Mutating a nanobody against a nucleotide modification associated domain-containing protein

Target sequence: MSEGHPEFLRILKEMSDLHKKKSADYGVADDIFLNIRQSSDWGVEPWVGAMVRAGDKVVRLKAAASGSELKNEGVEDSLMDLAAYAMIALALYREGKSKNAAN

Starting nanobody: DVQLVESGGGLVQAGGSLRLSCAASGFTFSLYSMYWGRQAPGKGREWVSGINSDGSIIAYASSVKGRFTISRDNAKNTLYLQMNNLKPEDTALYYCARDSGRVWNDEIYWGQGTQVTVSS

Structure prediction before any mutation:
């Protein structure tokens, strides 16, 4: 399995394409994580802010798994958002460690 | 048509308590994180507290931690902020807020606010 699972790799490309598209909408000078960083004003690390939003996706997915009808955002969108929040949390976590190490 | 209506503000002496409520409509309340923000006269808006959709994750600004308690009642579509040991610096217009619920959308839906005034 040196190439990896084809659908997993396809999803990684989809995520990369979505991130690039959103980054282009913000422009290079804008911080596309800005909404999540603003939660650091609450005395929590920015990666924790991403995890709060990830938690909501888990709640939404639990409802879908129990047979509840989801409006405005389906299971696939919720799964993609959950994955994105985890990637954002990791990026923010690493950023915080780099800043602490430099200080 | 997301609607957020705050209530429970008022004038209180330092050391006192108030409980704010936010009635939510126009969306499935139980699926969204909810937030309290505030804005003192002549100052920028600041985040006070947040609570995720099922209440399992809660965060507070360092200035209110230990004094304020956020909670929600998903059966009543209502968000609460219990404010204890109030200080004059807590004087502000307090806003209920909801984010977009989507990772790449930075829209925030704000209520009209409820005034809290703490006299010394």
């Amino acid at each position: 399995m040196s190439e990896g699972h084809p659908e997993f790799l396809r999803i990684l490309k989809e995520m990369s394409d979505l991130h690039k598209k959103k980054s282009a909408d913000y422009g290079v000078a804008d911080d596309i994580f800005l909404n999540i960083r603003q939660s650091s004003d609450w005395g929590v690390e920015p990666w924790v802010g991403a995890m709060v939003r990830a938690g909501d996706k888990v709640v939404r997915l639990k409802a879908a798994a129990s047979g509840s009808e989801l409006k405005n955002e389906g299971v696939e969108d919720s799964l993609m958002d959950l994955a994105a929040y985890a990637m954002i949390a990791l990026a923010l976590y690493r950023e915080g460690k780099s800043k602490n190490a430099a200080n | 048509d997301v609607q957020l209506v705050e209530s429970g503000g008022g004038l209180v002496q330092a050391g006192g308590s108030l409980r704010l409520s936010c009635a939510a409509s126009g969306f499935t309340f139980s699926l969204y994180s909810m937030y309290w923000g505030r804005q003192a006269p002549g100052k920028g808006r600041e985040w006070v507290s947040g609570i995720n959709s099922d209440g399992s994750i809660i965060a507070y600004a360092s200035s209110v931690k230990g004094r304020f308690t956020i909670s929600r009642d998903n059966a009543k579509n209502t968000l609460y902020l219990q404010m204890n040991n109030l200080k004059p610096e807590d004087t502000a217009l307090y806003y209920c807020a909801r984010d977009s619920g989507r990772v790449w959308n930075d829209e925030i839906y704000w209520g009209q606010g409820t005034q809290v005034t703490v006299s010394s």

The site on the target, a nucleotide modification associated domain-containing protein, was largely helical. The nanobody's Tyr35, Trp47 and Ala59 gathered around target Trp42, while its Ser33 and Ser53 hydrogen-bonded to target Asp56. In CDR3, Asp99 and Arg102 formed salt bridges with target Arg53 and Asp81, respectively.

Residues are numbered sequentially along each chain, not by an antibody scheme. All structures and outcomes came from comparing computer predictions of the complex, and none was measured.

1. Trp104Tyr with Asp106Arg outperformed the start in silico, giving the new working design. In CDR3, Trp104 had rested against target His19, Lys22, Ala84 and Ile88. Tyrosine exchanged the last two for Leu18 and Ile32 and hydrogen-bonded to His19. Arg106 still touched target Tyr26 but lacked aspartate's hydrogen bond. A ring with a polar tip may suit this partly polar patch, though neither mutation was tested alone.

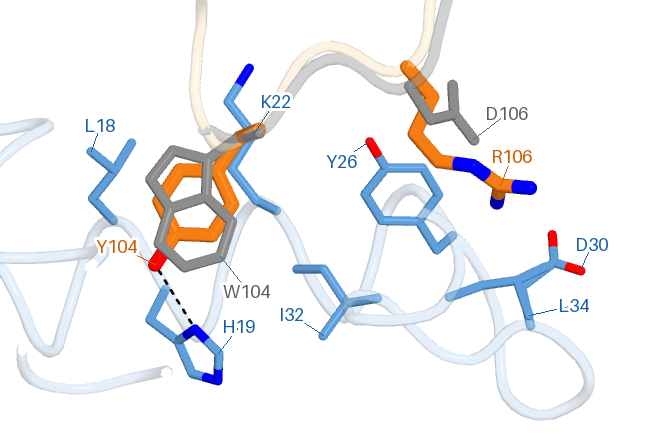
Trp104Tyr and Asp106Arg near target His19, Lys22 and Tyr26, with old side chains gray, new ones orange and target residues blue. Each close-up shows one of several predicted models, with close polar atoms joined by dashes; some don't hold up in repeat predictions, and the text doesn't count them.

2. Ser30Ile with Tyr104Arg was predicted to be deleterious. Ile30 in CDR1 found no stable partner, and Arg104 kept only target Leu18 among tyrosine's contacts. Losing the ring's packing and its bond to target His19 was the likely cost.

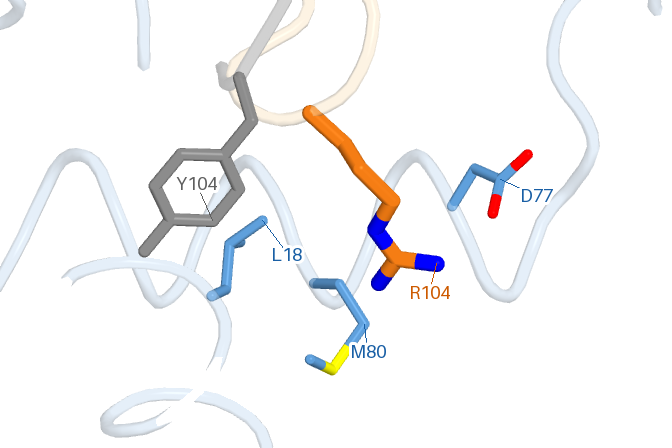
Tyr104Arg near target Leu18, Asp77 and Met80, with the old binder laid onto the new pose.

3. Ser53Ala with Arg106Pro was predicted to be neutral and was not kept. Alanine in CDR2 lost the side-chain hydrogen bond to target Asp56 but preserved the backbone one, and proline still lay against target Tyr26. The serine hydroxyl therefore seemed dispensable in this pairing.

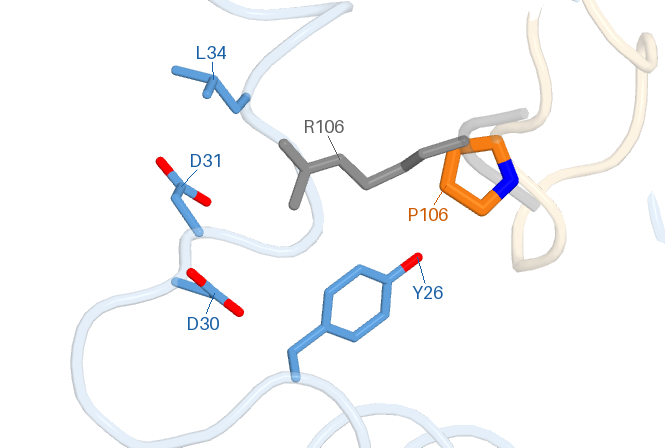
Arg106Pro beside target Tyr26, Asp31 and Leu34.

4. For Gly50Met with Ser53Trp, the predicted effect was positive, and both were carried forward. Methionine in CDR2 packed against target Trp42, which glycine had only grazed. Trp53 traded the bonds to target Asp56 for contact with Val59. Elsewhere, CDR1 gained contacts with target Arg60 and Ala63, while binder Asp99 lost its salt bridge. A net gain like this cannot show whether both mutations helped.

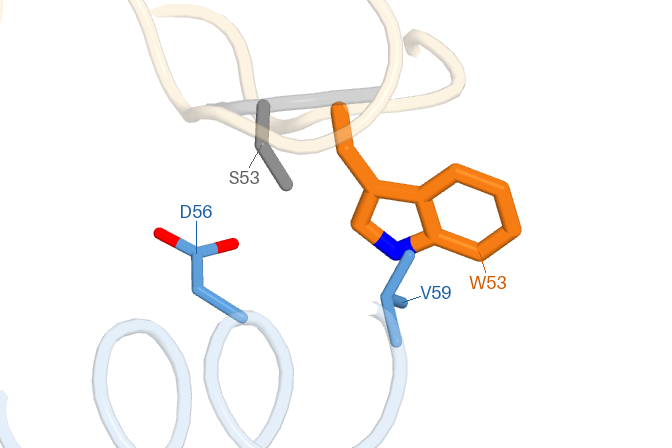
Ser53Trp beside target Asp56 and Val59.

5. Asn52Asp with Ser100Thr underperformed the working design in silico. Binder position 52 had no lasting contact either way. The Thr100 backbone bonded to target Lys57 and Arg60, and binder Asp99 regained its salt bridge, so the contacts did not explain the decline.

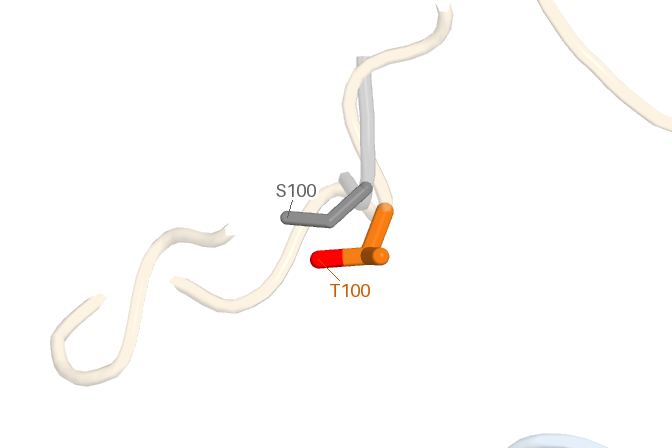
Ser100Thr, with no target residue close enough to be drawn.

6. The predicted effect of Met50Tyr with Gly101Trp was negative. Tyr50 reached target Trp42 and Val52, and Trp101 in CDR3 met target Asn72 and Glu73. However, binder Tyr35 lost its packing against Trp42, as did binder Arg102 against Glu73. The larger rings may have displaced useful neighbours.

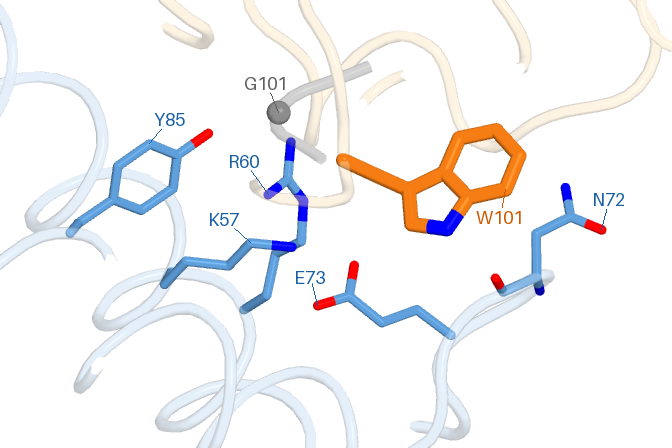
Gly101Trp among target Lys57, Asn72, Glu73 and Tyr85.

7. Tyr35Met on its own was predicted to be deleterious. The CDR1 tyrosine had leaned on target Trp42, whereas methionine made no consistent contact. A flat, rigid ring probably meets that tryptophan better from this position than a flexible chain does.

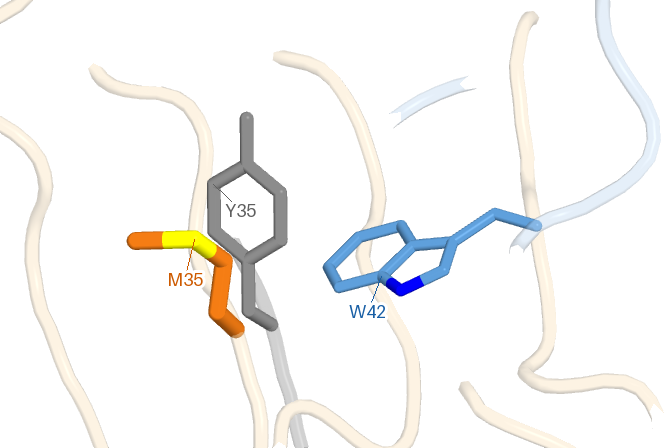
Tyr35Met beside target Trp42.

8. Tyr35Lys with Tyr104Trp underperformed in silico. Lysine still touched target Trp42 but brought a positive charge near target Arg53. Trp104 added target Met15 and Ala84 while losing the hydrogen bond to His19. Either charge repulsion or the missing bond could have been responsible.

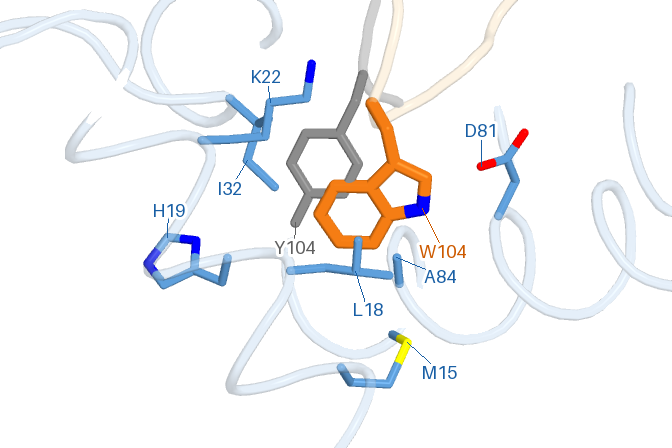
Tyr104Trp among target Met15, Leu18, His19, Lys22 and Ala84.

9. Arg106Pro alone made little predicted difference, so arginine stayed. Its side chain had bonded to target Asn35 but sat near the like-charged Arg53. Proline bonded to Asn35 through its backbone, and binder Asp99 recovered its salt bridge with Arg53. These gains and losses may have cancelled.

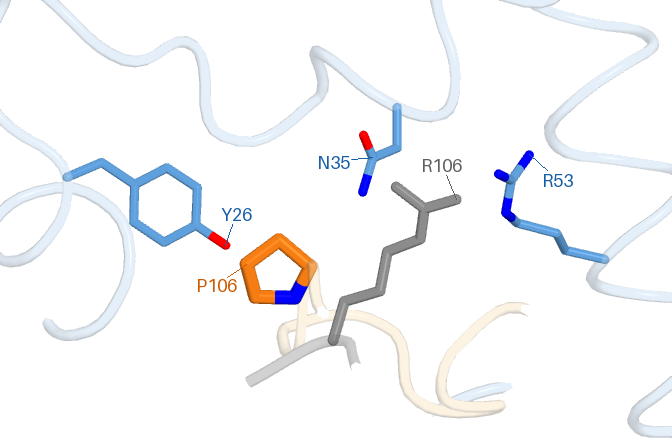
Arg106Pro near target Tyr26, Asn35 and Arg53.

10. Tyr32Met with Tyr104Asp had a negative predicted effect. Met32 in CDR1 gave up tyrosine's packing against target Arg60. Asp104 retained target Lys22 but no longer reached Leu18 or His19. Both mutations removed an aromatic surface, and either loss may have mattered.

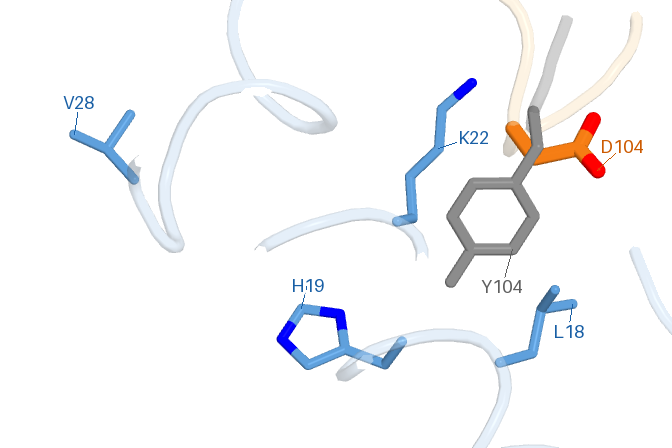
Tyr104Asp near target Leu18, His19 and Lys22.

11. Gly101Arg with Val103Phe underperformed by a wide margin in silico. The Gly101 backbone had bonded to target Lys57 and Tyr85, and Val103 had nestled against target Asp81, Ala84 and Tyr85. The mutant could not be placed reliably on the target, so its contacts were uncertain. This stretch of CDR3 plausibly lacked room for the added bulk.

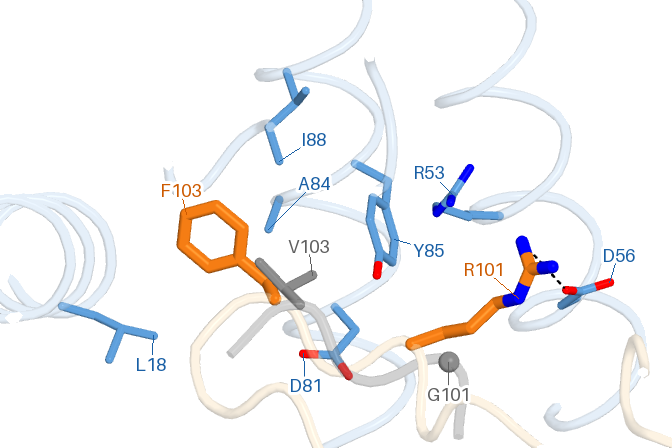
Gly101Arg and Val103Phe with target Arg53, Asp56, Asp81, Ala84 and Tyr85.

12. Trp53Ser was predicted to be beneficial and entered the working design. Serine gave up target Val59 and restored both hydrogen bonds to target Asp56. The salt bridge from binder Asp99 returned too, although CDR1 lost the contacts gained in trial 4. This suggested that Met50 had driven that earlier gain despite the tryptophan.

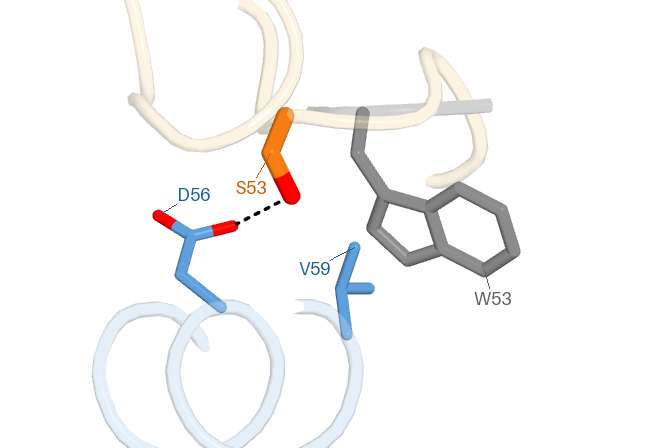
Trp53Ser beside target Asp56 and Val59.

13. Met50Gly with Ile108Val underperformed the working design in silico. Removing the methionine side chain sacrificed packing against target Trp42 and Val52, while binder position 108 made no regular contact in either form. Together with trials 4 and 12, this pointed to the value of covering that hydrophobic patch.

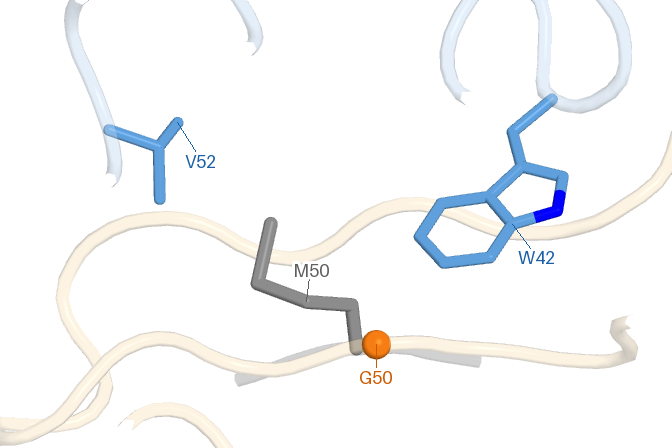
Met50Gly beside target Trp42 and Val52.

14. For Asn52Met with Ser53His, the predicted effect was negative. Met52 settled against target Val52, but His53, like tryptophan before it, touched target Val59 and made no bond to Asp56. A ring at binder position 53 seemed to keep CDR2 from engaging that aspartate.

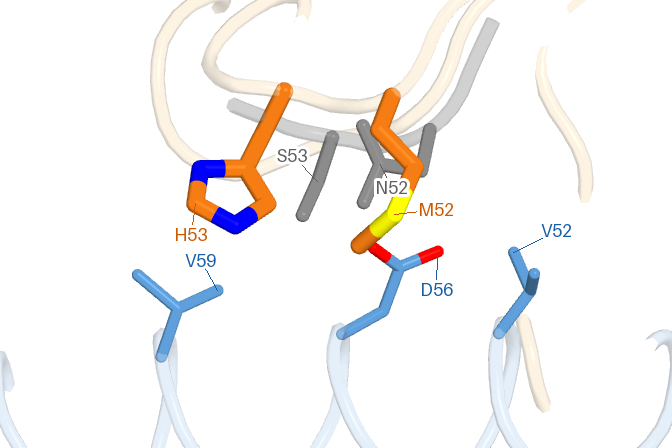
Asn52Met and Ser53His near target Val52, Asp56 and Val59.

15. Leu31Phe with Ala59Phe outperformed the working design in silico, and both were retained. Phe31 in CDR1 kept target Arg60 and added Ala63 and Leu70. Phe59 in CDR2 kept target Trp42 and added Val44 and Val52. Each ring extended an existing contact onto nearby nonpolar surface, a likely source of the gain, though their shares could not be separated.

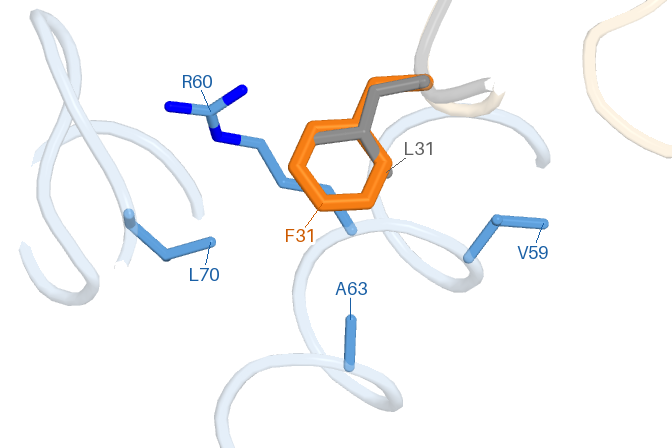
Leu31Phe among target Val59, Arg60, Ala63 and Leu70.

16. Tyr35Phe with Arg106Asn was predicted to be neutral and was not adopted. Phenylalanine preserved the contact with target Trp42, suggesting that the ring mattered more than the hydroxyl. Asn106 lost arginine's bond to the backbone of target Asp31 but made side-chain bonds to target Tyr26 and Asn35.

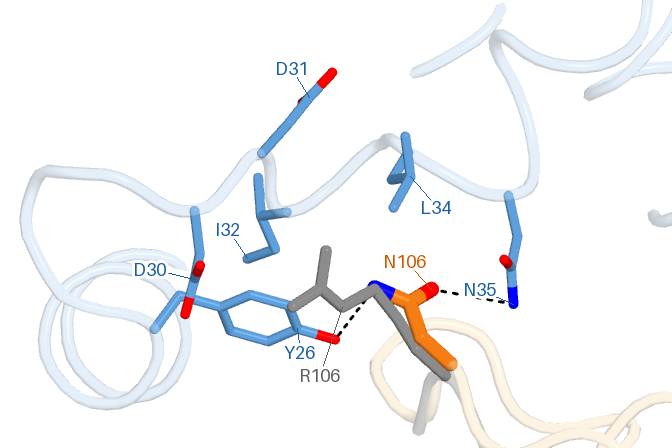
Arg106Asn near target Tyr26, Asp31 and Asn35.

17. Ser53Glu with Tyr104Trp was predicted to be strongly deleterious. Glutamate replaced serine's bonds to target Asp56 with a negative charge beside that acidic residue. Trp104 added packing against target Ala84 and Ile88 but lost the hydrogen bond to His19. Repulsion was a plausible cause, although the tryptophan may have contributed.

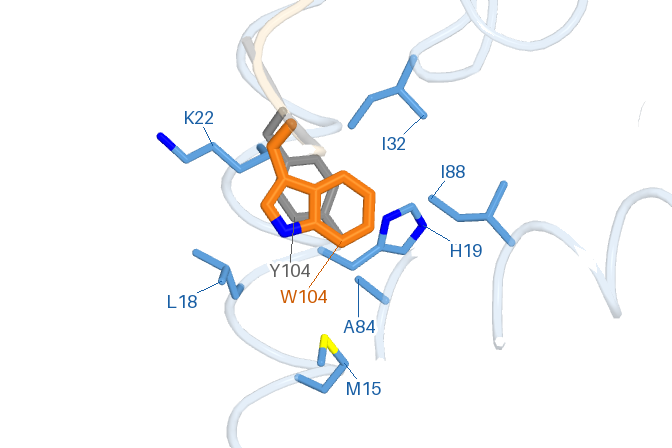
Tyr104Trp among target Leu18, His19, Lys22, Ala84 and Ile88.

The best design overall came from trial 15 and far outperformed the start in silico. It carried Leu31Phe, Gly50Met, Ala59Phe, Trp104Tyr and Asp106Arg, and its interface was predicted with confidence.

Final nanobody: DVQLVESGGGLVQAGGSLRLSCAASGFTFSFYSMYWGRQAPGKGREWVSMINSDGSIIFYASSVKGRFTISRDNAKNTLYLQMNNLKPEDTALYYCARDSGRVYNREIYWGQGTQVTVSS

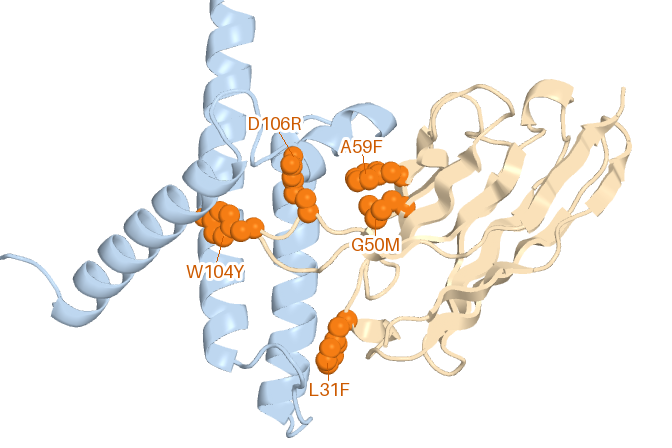
The final complex, with the target pale blue, the binder pale orange and side chains that differ from the start as orange spheres.

The predictions favored a binder that surrounded target Trp42 and its neighbouring valines with hydrophobic side chains: an aromatic ring at position 35, methionine at 50 and phenylalanine at 59, alongside the unchanged Trp47. They also favored phenylalanine at 31, reaching target Ala63 and Leu70, and tyrosine at 104, bonding to target His19. The evidence for positions 31, 59 and 104 came only from paired mutations.

Opposite target Asp56, the preference was for a small residue at binder position 53, either serine or possibly alanine. Position 106 was tolerant, with arginine, proline and asparagine faring similarly. The predictions argued against bulky or acidic residues at 53, against removing the ring at 35 or 104, and against adding bulk at binder Gly101 and Val103.